Nanobody design against yeast YDL144C

An isoleucine sits in a loop just beyond a helix of the target, a hydrophobic side chain with several glutamates nearby in the sequence. That target is YDL144C, an uncharacterized protein from Saccharomyces cerevisiae, and the binder is a 117-residue nanobody. Every structure and effect on binding described here is computed rather than measured.

Target sequence: MSRILVIGAGGVGVITALSLWLKKESDVSLVVRSDYDRVLKHGYTIESCDYGRLEGWRPHHIYSSVEDAASAADNQGYNYIVVTTKNIIDGPVNSRVSNIIRPVLEKNKELHGPQLTTHILLVQNGIDIEKEIWAEFPREQYRYTVLSGIQLIGSTKIGSGHISQVGQDHLSCGAFDPQDAAAIQAANDFVRMYSNEGQNFVEFDPRVRYSRWKKLLYNAAINTSTALVGLDVPRCLEFGVNKKSTEIEVFHPAMREIIAIAASEGIIIEEEFITMFTEITRKKVFKPSMCVDCEKGQLMELEVILGNPIRIAKRNGVATPTLSILYNLLVLVQAKLKERKGLLKFDEKTATLVDE

Starting nanobody: QLQLVESGGGLVQAGGSLRLSCTASGSTYAMGWFRQGPGKEREFVASISYSGGSTYYADSVKGRFTISRDNAKNTLYLQMNSLKSEDTAVYYCARPDYYEGWSFDYWGKGTRVTVSS

Structure prediction before any mutation:
């Protein structure tokens, strides 16, 4: 029976833990930060279009921190670490994924040495998100694989211990390194452990880099634009000049730039996906996730969605005029959010940032 | 190659009932019913999980319409009771797009429902 630690107890993380728990093939642990006491006493209330209504639900184990999960007296080592947190690499240093997972990797190594390979599944948006893991954990010192999870789900924490899922759970899981046989096997095993006989849709992804670059068309053009202006997709499209300028002058050029960057990395994304992604939410009057995060005063996944592709473009000599404007304006929005959270301080007397 | 074929539409008096069917030729997983009234945009009506354990309804039909499925026959149903003239529409069964929220990648040709007063 696989031992799985799910890190992040938002809408995605709780439904991920629930799906694994329902399959009855895994020992499921969940890290529950601010909601820990509420969930310990009362469990979750879950209203799921896939899994029904549950009251008082808990996975097999809950912990208030990753450190507590790692140091638990009955910890026999985790086979999988599933990371569902937002990846804010321009945030506080302790929020880096490598720092979040380090206690578990160290404990697994202490308990099992080279006998346990730890499978790190990143269920996070963006590209190049695996590279921090490879840089921080040398393979001569740690036994692990890095897996990609692309999860398309309409699941939201609507209150402490209360999850509402209105969009069916769709997970694509694959290996970041397509030459790593152990990672490929681990991804296929996770697909099997996650599948719930048609209640959800889960598949092995043999082309993780392609899939992440393709999804980036939507994220880099539409999530970013809606977050910048605080509008849903239908309003962005209808409010454009002649009801056309947003898609013709903003969405499509941004998507073409992503396609060009991907091509410079050897990844060919079909041009028809520009139209497909422009149309899939044209008639859906609600806001994409980055827009929602911004409106809640939460930091955005700005670097993994825009910063990383722009850095690749600069290295490869690909022009990104549209993406660069979006990125630089959103850097200011992100700074505004950080100031509100006390992570930046501006001295109005000197008109400069304060180093503390 | 998923093909979706709706049937069961027709003319019915207000307050009456009608049952729509949708037969699928391939894998269906979660499924939904949608409708488009005269001069209106296409709108969501109801959805159901593969197991049938979870259902969701638009507020305008909640309590009057029931979605169900028979997986042995690969068939989706919509029982429509207490019909109103506002329910007059072409009804489509569809598989929602799972990549970026609610959108459609497969859908049938539709069946017409006319509710007379």
């Amino acid at each position: 029976m696989s031992r799985i630690l799910v890190i992040g107890a938002g809408g995605v993380g709780v439904i991920t833990a629930l799906s694994l728990w329902l399959k009855k093939e895994s020992d499921v642990s969940l890290v529950v930060r601010s909601d820990y006491d509420r969930v310990l006493k009362h469990g979750y209330t879950i209203e799921s279009c896939d899994y029904g209504r549950l009251e008082g639900w808990r996975p097999h184990h809950i912990y208030s921190s990753v450190e507590d999960a790692a140091s638990a007296a009955d910890n026999q080592g985790y086979n999988y670490i599933v990371v569902t947190t937002k990846n804010i690499i321009d945030g506080p240093v302790n929020s880096r994924v490598s720092n979040i997972i380090r206690p578990v990797l160290e404990k697994n190594k202490e308990l099992h040495g080279p006998q346990l390979t730890t499978h790190i599944l990143l269920v996070q948006n963006g590209i190049d998100i695996e590279k921090e893991i490879w840089a921080e954990f040398p393979r001569e010192q740690y036994r692990y694989t890095v897996l990609s999870g692309i999860q398309l789900i309409g699941s939201t924490k609507i209150g402490s211990g209360h999850i509402s899922q209105v969009g069916q759970d769709h997970l694509s899981c694959g290996a970041f390194d397509p030459q790593d046989a152990a990672a490929i096997q681990a991804a296929n095993d996770f697909v099997r452990m996650y599948s719930n006989e048609g209640q959800n849709f889960v598949e092995f992804d043999p082309r993780v880099r392609y899939s992440r670059w393709k999804k980036l068309l939507y994220n880099a053009a539409i999530n970013t634009s809606t977050a910048l202006v605080g509008l849903d997709v239908p309003r962005c499209l209808e409010f454009g000049v002649n009801k056309k300028s947003t898609e013709i002058e903003v969405f499509h050029p941004a998507m073409r730039e992503i396609i060009a960057i991907a091509a410079s990395e050897g990844i060919i994304i079909e041009e028809e996906f520009i139209t497909m992604f422009t149309e899939i939410t044209r008639k859906k009057v609600f806001k994409p996730s980055m827009c929602v995060d911004c409106e809640k005063g939460q930091l955005m996944e700005l670097e993994v969605i825009l910063g990383n592709p722009i850095r690749i473009a600069k290295r490869n000599g690909v022009a990104t005029p549209t993406l660069s404007i979006l990125y630089n304006l959103l850097v200011l929005v992100q700074a505004k959010l950080k100031e509100r959270k006390g992570l930046l301080k501006f001295d109005e007397k000197t008109a400069t940032l304060v180093d503390e | 190659q998923l093909q979706l074929v709706e049937s069961g539409g027709g003319l019915v008096q207000a307050g009456g009932s009608l049952r729509l069917s949708c037969t699928a030729s391939g894998s269906t997983y979660a499924m939904g019913w949608f409708r488009q009234g005269p001069g209106k945009e296409r709108e969501f009506v109801a959805s159901i999980s593969y197991s049938g354990g979870s259902t969701y309804y638009a507020d305008s039909v909640k309590g009057r319409f029931t979605i169900s499925r028979d997986n042995a026959k690969n068939t989706l149903y919509l029982q429509m009771n207490s019909l109103k003239s506002e329910d007059t529409a072409v009804y489509y069964c569809a598989r929602p797009d799972y990549y970026e929220g609610w959108s459609f990648d497969y859908w049938g040709k539709g069946t017409r429902v006319t509710v007379s007063s």

Numbering runs sequentially along each chain, without an antibody scheme. The starting nanobody has no reliable placement on the target.

The predicted consequence of R95A with F104Y is binding as poor as at the start. Removing a positive charge and adding an aromatic hydroxyl leaves the placement uncertain, so there are no contacts to interpret.

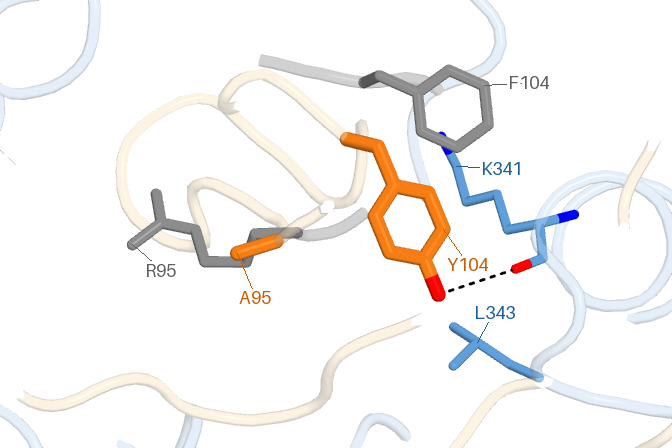
R95A and F104Y near target Lys341 and Leu343, with the old binder overlaid on the new pose, old side chains gray, new ones orange and target residues blue. Dashes in these pictures mark polar contacts in a single prediction; the text counts only contacts that most of the models share.

Where Y56W and R95A are made, predicted affinity stays equally low. The larger ring at binder position 56 comes with no dependable pose, and the start remains the best design so far.

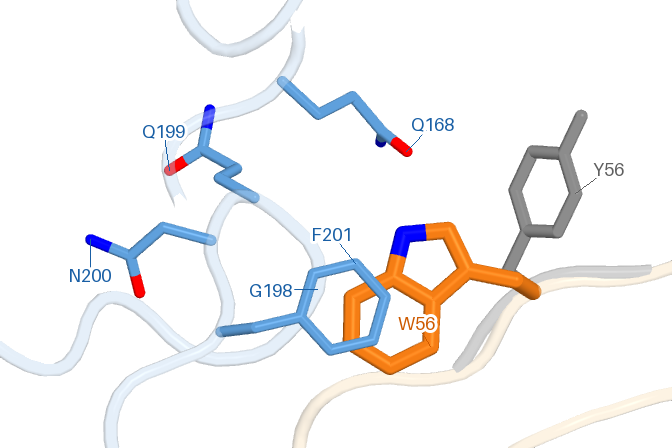
Y56W near target Gln168, Gly198, Gln199, Asn200 and Phe201, with the old binder overlaid on the new pose.

Modelled binding after R95A, P96G and D97S is on par with that of the start. These replacements strip charges and a rigid proline from the binder's third binding loop, CDR3, without settling the pose, and are dropped.

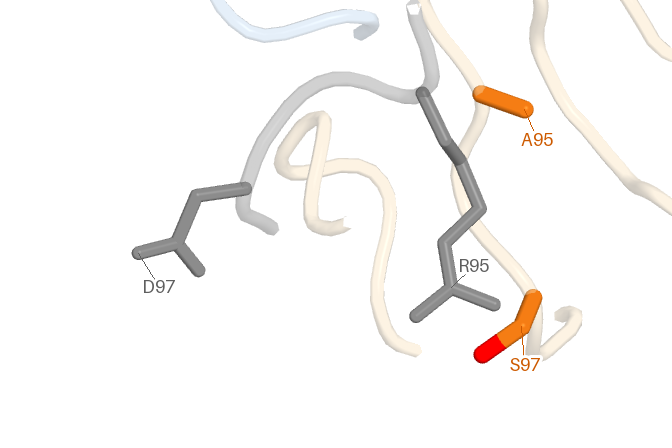
R95A and D97S, old binder overlaid, with no target residue close enough to draw.

The S47V, A58V and Y99S variant shows improved predicted binding and becomes the best design so far. The valines make the framework more hydrophobic, while the serine trims CDR3. Placement is still uncertain, so contacts cannot explain the gain, and all three replacements carry forward together.

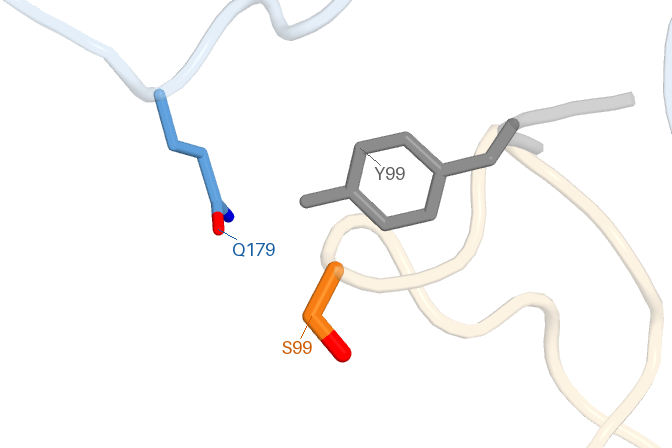
Y99S near target Gln179, old binder overlaid.

With Y50G, S54K, R95A, P96R and D97G included, the binder is predicted to outbind the best design so far by a wide margin, and all five are kept. A defined pose now appears. Binder Lys54 lies against target Ile268, the loop isoleucine, and forms a salt bridge with Glu270, a pairing that suits its hydrocarbon stem and charged tip. Binder Arg96 rests on target Gly266 and hydrogen bonds to its backbone.

Both also approach like charges on the target, Lys54 near Arg207 and Arg96 near Arg209. Binder Gly50, Ala95 and Gly97 make no persistent contact, though their small size may give the loops room to fit. No single replacement can take the credit.

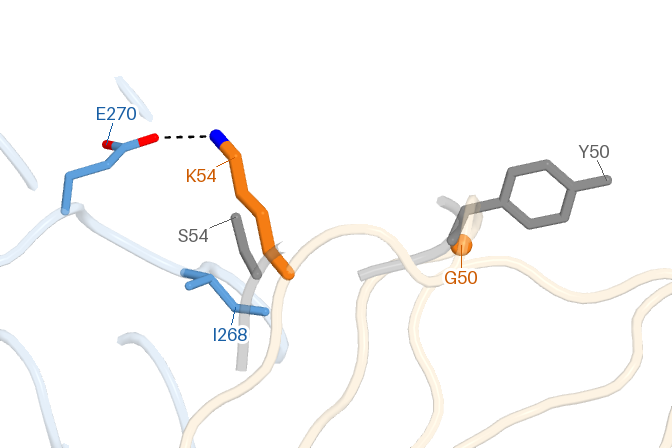
S54K and Y50G with target Ile268 and Glu270.

The Y98S and S99Y variant, set against the best design so far, is predicted to be an equivalent binder and is not kept. Binder Tyr98 leans on target Gln179, which Ser98 only grazes. Meanwhile Tyr99 lies against target Arg207 and hydrogen bonds to it, where Ser99 had no stable partner. The loss and gain may cancel.

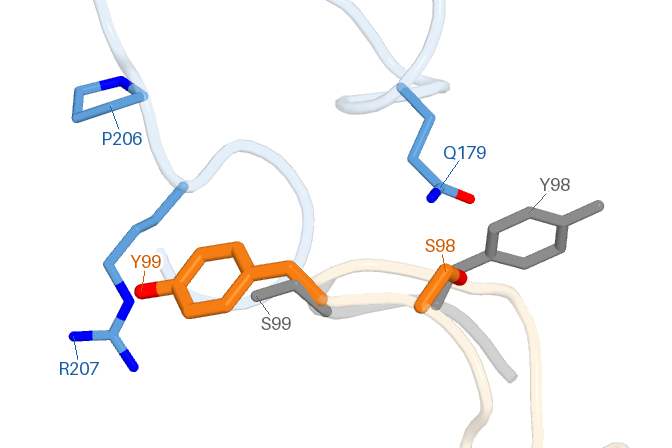
Y98S and S99Y with target Gln179, Pro206 and Arg207.

The computed consequence of Y29E is probably weaker binding, so Tyr29 stays. Neither side chain holds a contact here, but binder Tyr98 loses its packing against target Gln179. The glutamate may disturb the neighbouring loop, or be unwelcome near an acidic surface.

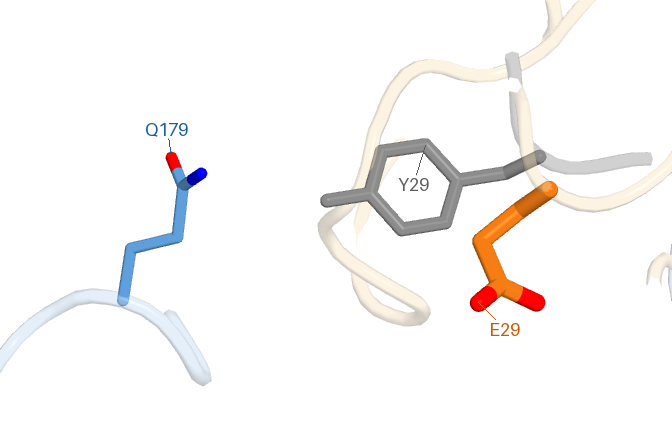
Y29E with target Gln179.

Where S49D and G50S are made, predicted affinity is preserved. Binder position 49 only brushes target Ile268 as either serine or aspartate, and position 50 stays unengaged. Both seem marginal to the interface, and neither replacement is retained.

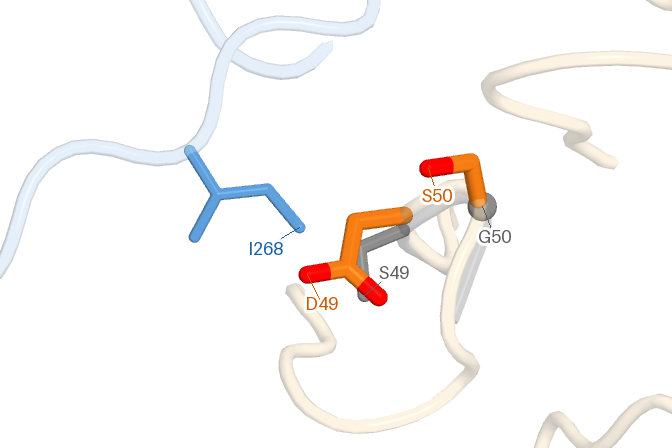
S49D and G50S with target Ile268.

Predicted binding after F104S is slightly better than that of the best design so far, and the replacement carries forward. Binder Phe104 covered target Ser264, Glu265 and Gly266 at the helix end, whereas Ser104 has no lasting contact. Elsewhere, binder Tyr98 gains packing against target Pro178. Binder Arg96 is no longer close to target Arg209 but gives up its hydrogen bond to Gly266, and the backbone of binder Trp102 loses its bond to Arg209. Relief of charge repulsion and the new packing may narrowly outweigh the losses.

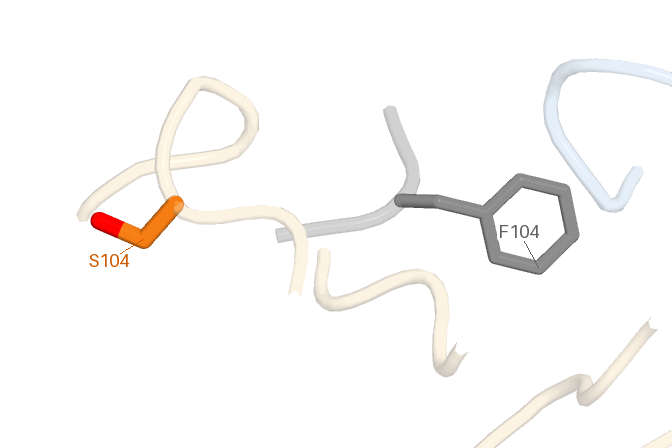
F104S, old binder overlaid, with no target residue close enough to draw.

The W102H variant shows essentially unchanged binding in the model and is set aside. Binder Trp102 lies against target Glu265, while the smaller histidine meets Trp134 instead. Binder Tyr98 trades target Pro178 for packing and a hydrogen bond with Glu130, and binder Arg96 gains contact with Gly266. The salt bridge from binder Lys54 to target Glu270 disappears, which suggests that it is dispensable or that the new contacts compensate.

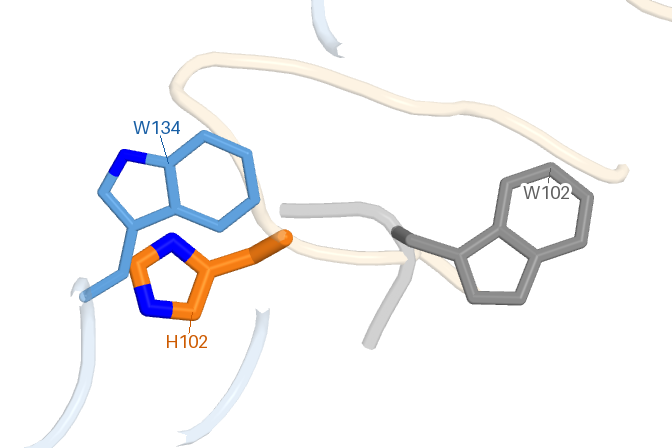
W102H with target Trp134, old binder overlaid.

With A30S and W102R included, the binder is expected to track the best design so far closely, and neither is adopted. Binder Ser30 keeps the alanine's contact with target Gly266 and adds a hydrogen bond to its backbone. Arg102 loses the tryptophan's contact with target Glu265 and, despite the complementary charge, finds no steady partner. Binder Tyr98 again moves from Pro178 to Glu130, and Arg96 meets Gly266, perhaps offsetting that loss.

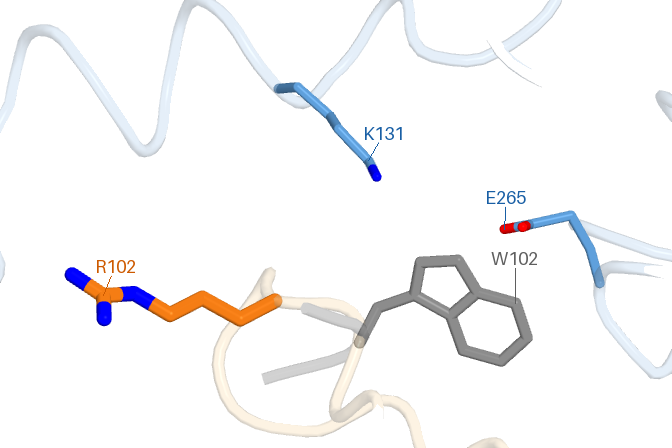
W102R with target Lys131 and Glu265.

The Y29E, S99Y and S104F variant, set against the best design so far, is a weaker predicted binder and is discarded. Binder Tyr29 by now hydrogen bonds to target Gln179, and Glu29 forfeits that bond. Tyr99 touches Gln179 as Ser99 did. Phe104 returns to target Ser264, Glu265 and Gly266, while binder Tyr98 loses Pro178. The earlier single replacements cast suspicion on both Glu29 and Phe104, but this design cannot apportion the decline.

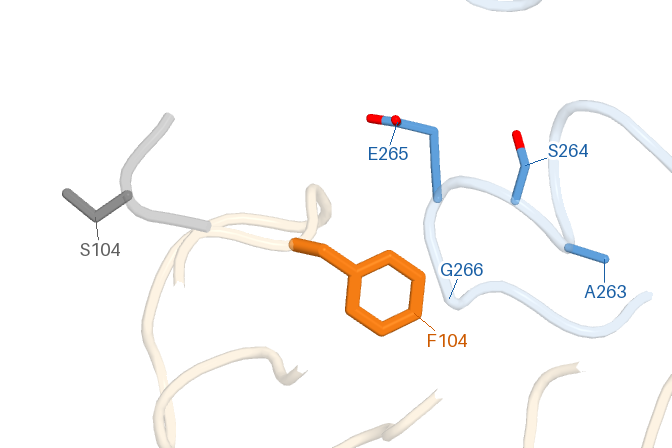
S104F with target Ala263, Ser264, Glu265 and Gly266, old binder overlaid.

The predicted consequence of A30S alone is preserved binding, and Ala30 stays. The serine again adds a hydrogen bond to the backbone of target Gly266 while keeping the packing. Binder Tyr29 also settles against target Gln179, and the backbone of binder Gly101 bonds to target Trp134 and Asp177. These additions bring no clear benefit, possibly because polar groups must give up water to form such bonds.

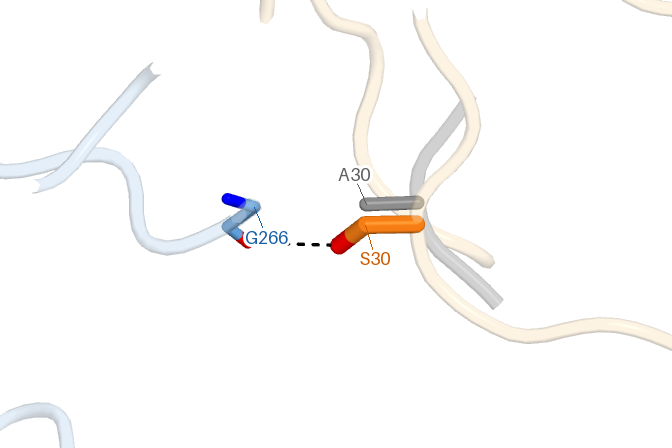
A30S with target Gly266.

Where W102R is made alone, computed affinity holds about level, and Trp102 stays. The arginine gives up target Glu265 and only skims Trp134. Binder Arg42 gains a hydrogen bond to the backbone of target Arg315, binder Arg96 meets Gly266, and binder Tyr98 exchanges Pro178 for a hydrogen bond to Glu130. As with histidine, the interface appears to adjust around the missing tryptophan.

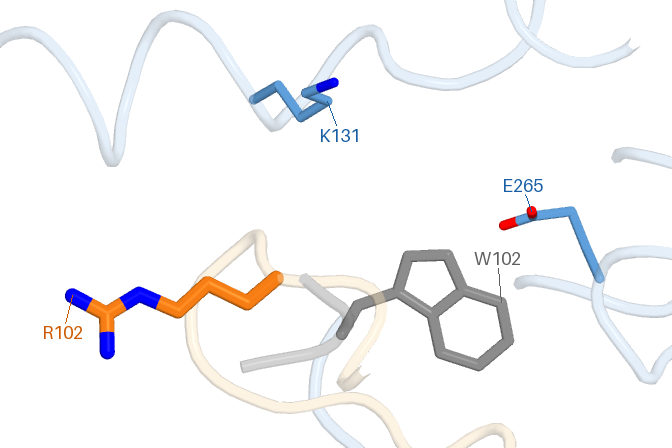
W102R with target Lys131 and Glu265.

The best design overall is the one completed by F104S, which also carries S47V, Y50G, S54K, A58V, R95A, P96R, D97G and Y99S. It is predicted to bind far better than the start, through a confidently modelled interface.

Final nanobody: QLQLVESGGGLVQAGGSLRLSCTASGSTYAMGWFRQGPGKEREFVAVISGSGGKTYYVDSVKGRFTISRDNAKNTLYLQMNSLKSEDTAVYYCAARGYSEGWSSDYWGKGTRVTVSS

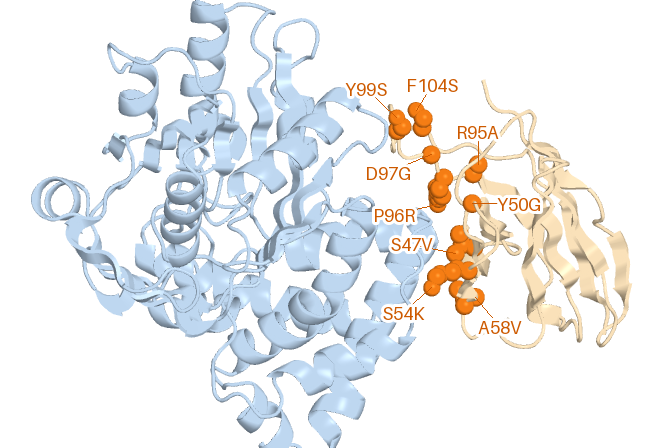
The whole final complex, with the target pale blue, the binder pale orange and side chains that differ from the start as orange spheres.

The predictions favor an aromatic and hydrophobic binder face over the target helix around Ala263 and its neighbouring loops. Binder Tyr56 covers target Ile259, Ala260 and Ala263, and Val47 meets Ala263 and Ile268. Binder Phe44 lies against target Ala263, Ser264 and Val318, with a backbone-to-backbone hydrogen bond to Asn316, while binder Phe34 and Glu43 touch Asn316 and Gly317 respectively. These roles come from the final model, as none of these positions is varied alone.

Around that face, the predictions favor long, positive side chains, introduced within a larger set of replacements: binder Lys54 at target Ile268 and Glu270, and binder Arg96 at Glu265 and the Ser264 backbone. Small residues at binder positions 50, 95 and 97 accompany them. Binder Tyr29, Tyr98 and Ser99 hold the target loop at Pro178 and Gln179. Binder position 30 accepts alanine or serine, and position 102 accepts tryptophan, histidine or arginine.

Glutamate at binder position 29 is probably best avoided, and serine is slightly preferred to phenylalanine at 104. Extra hydrogen bonds or packing near target Gly266 do not by themselves bring better predicted binding.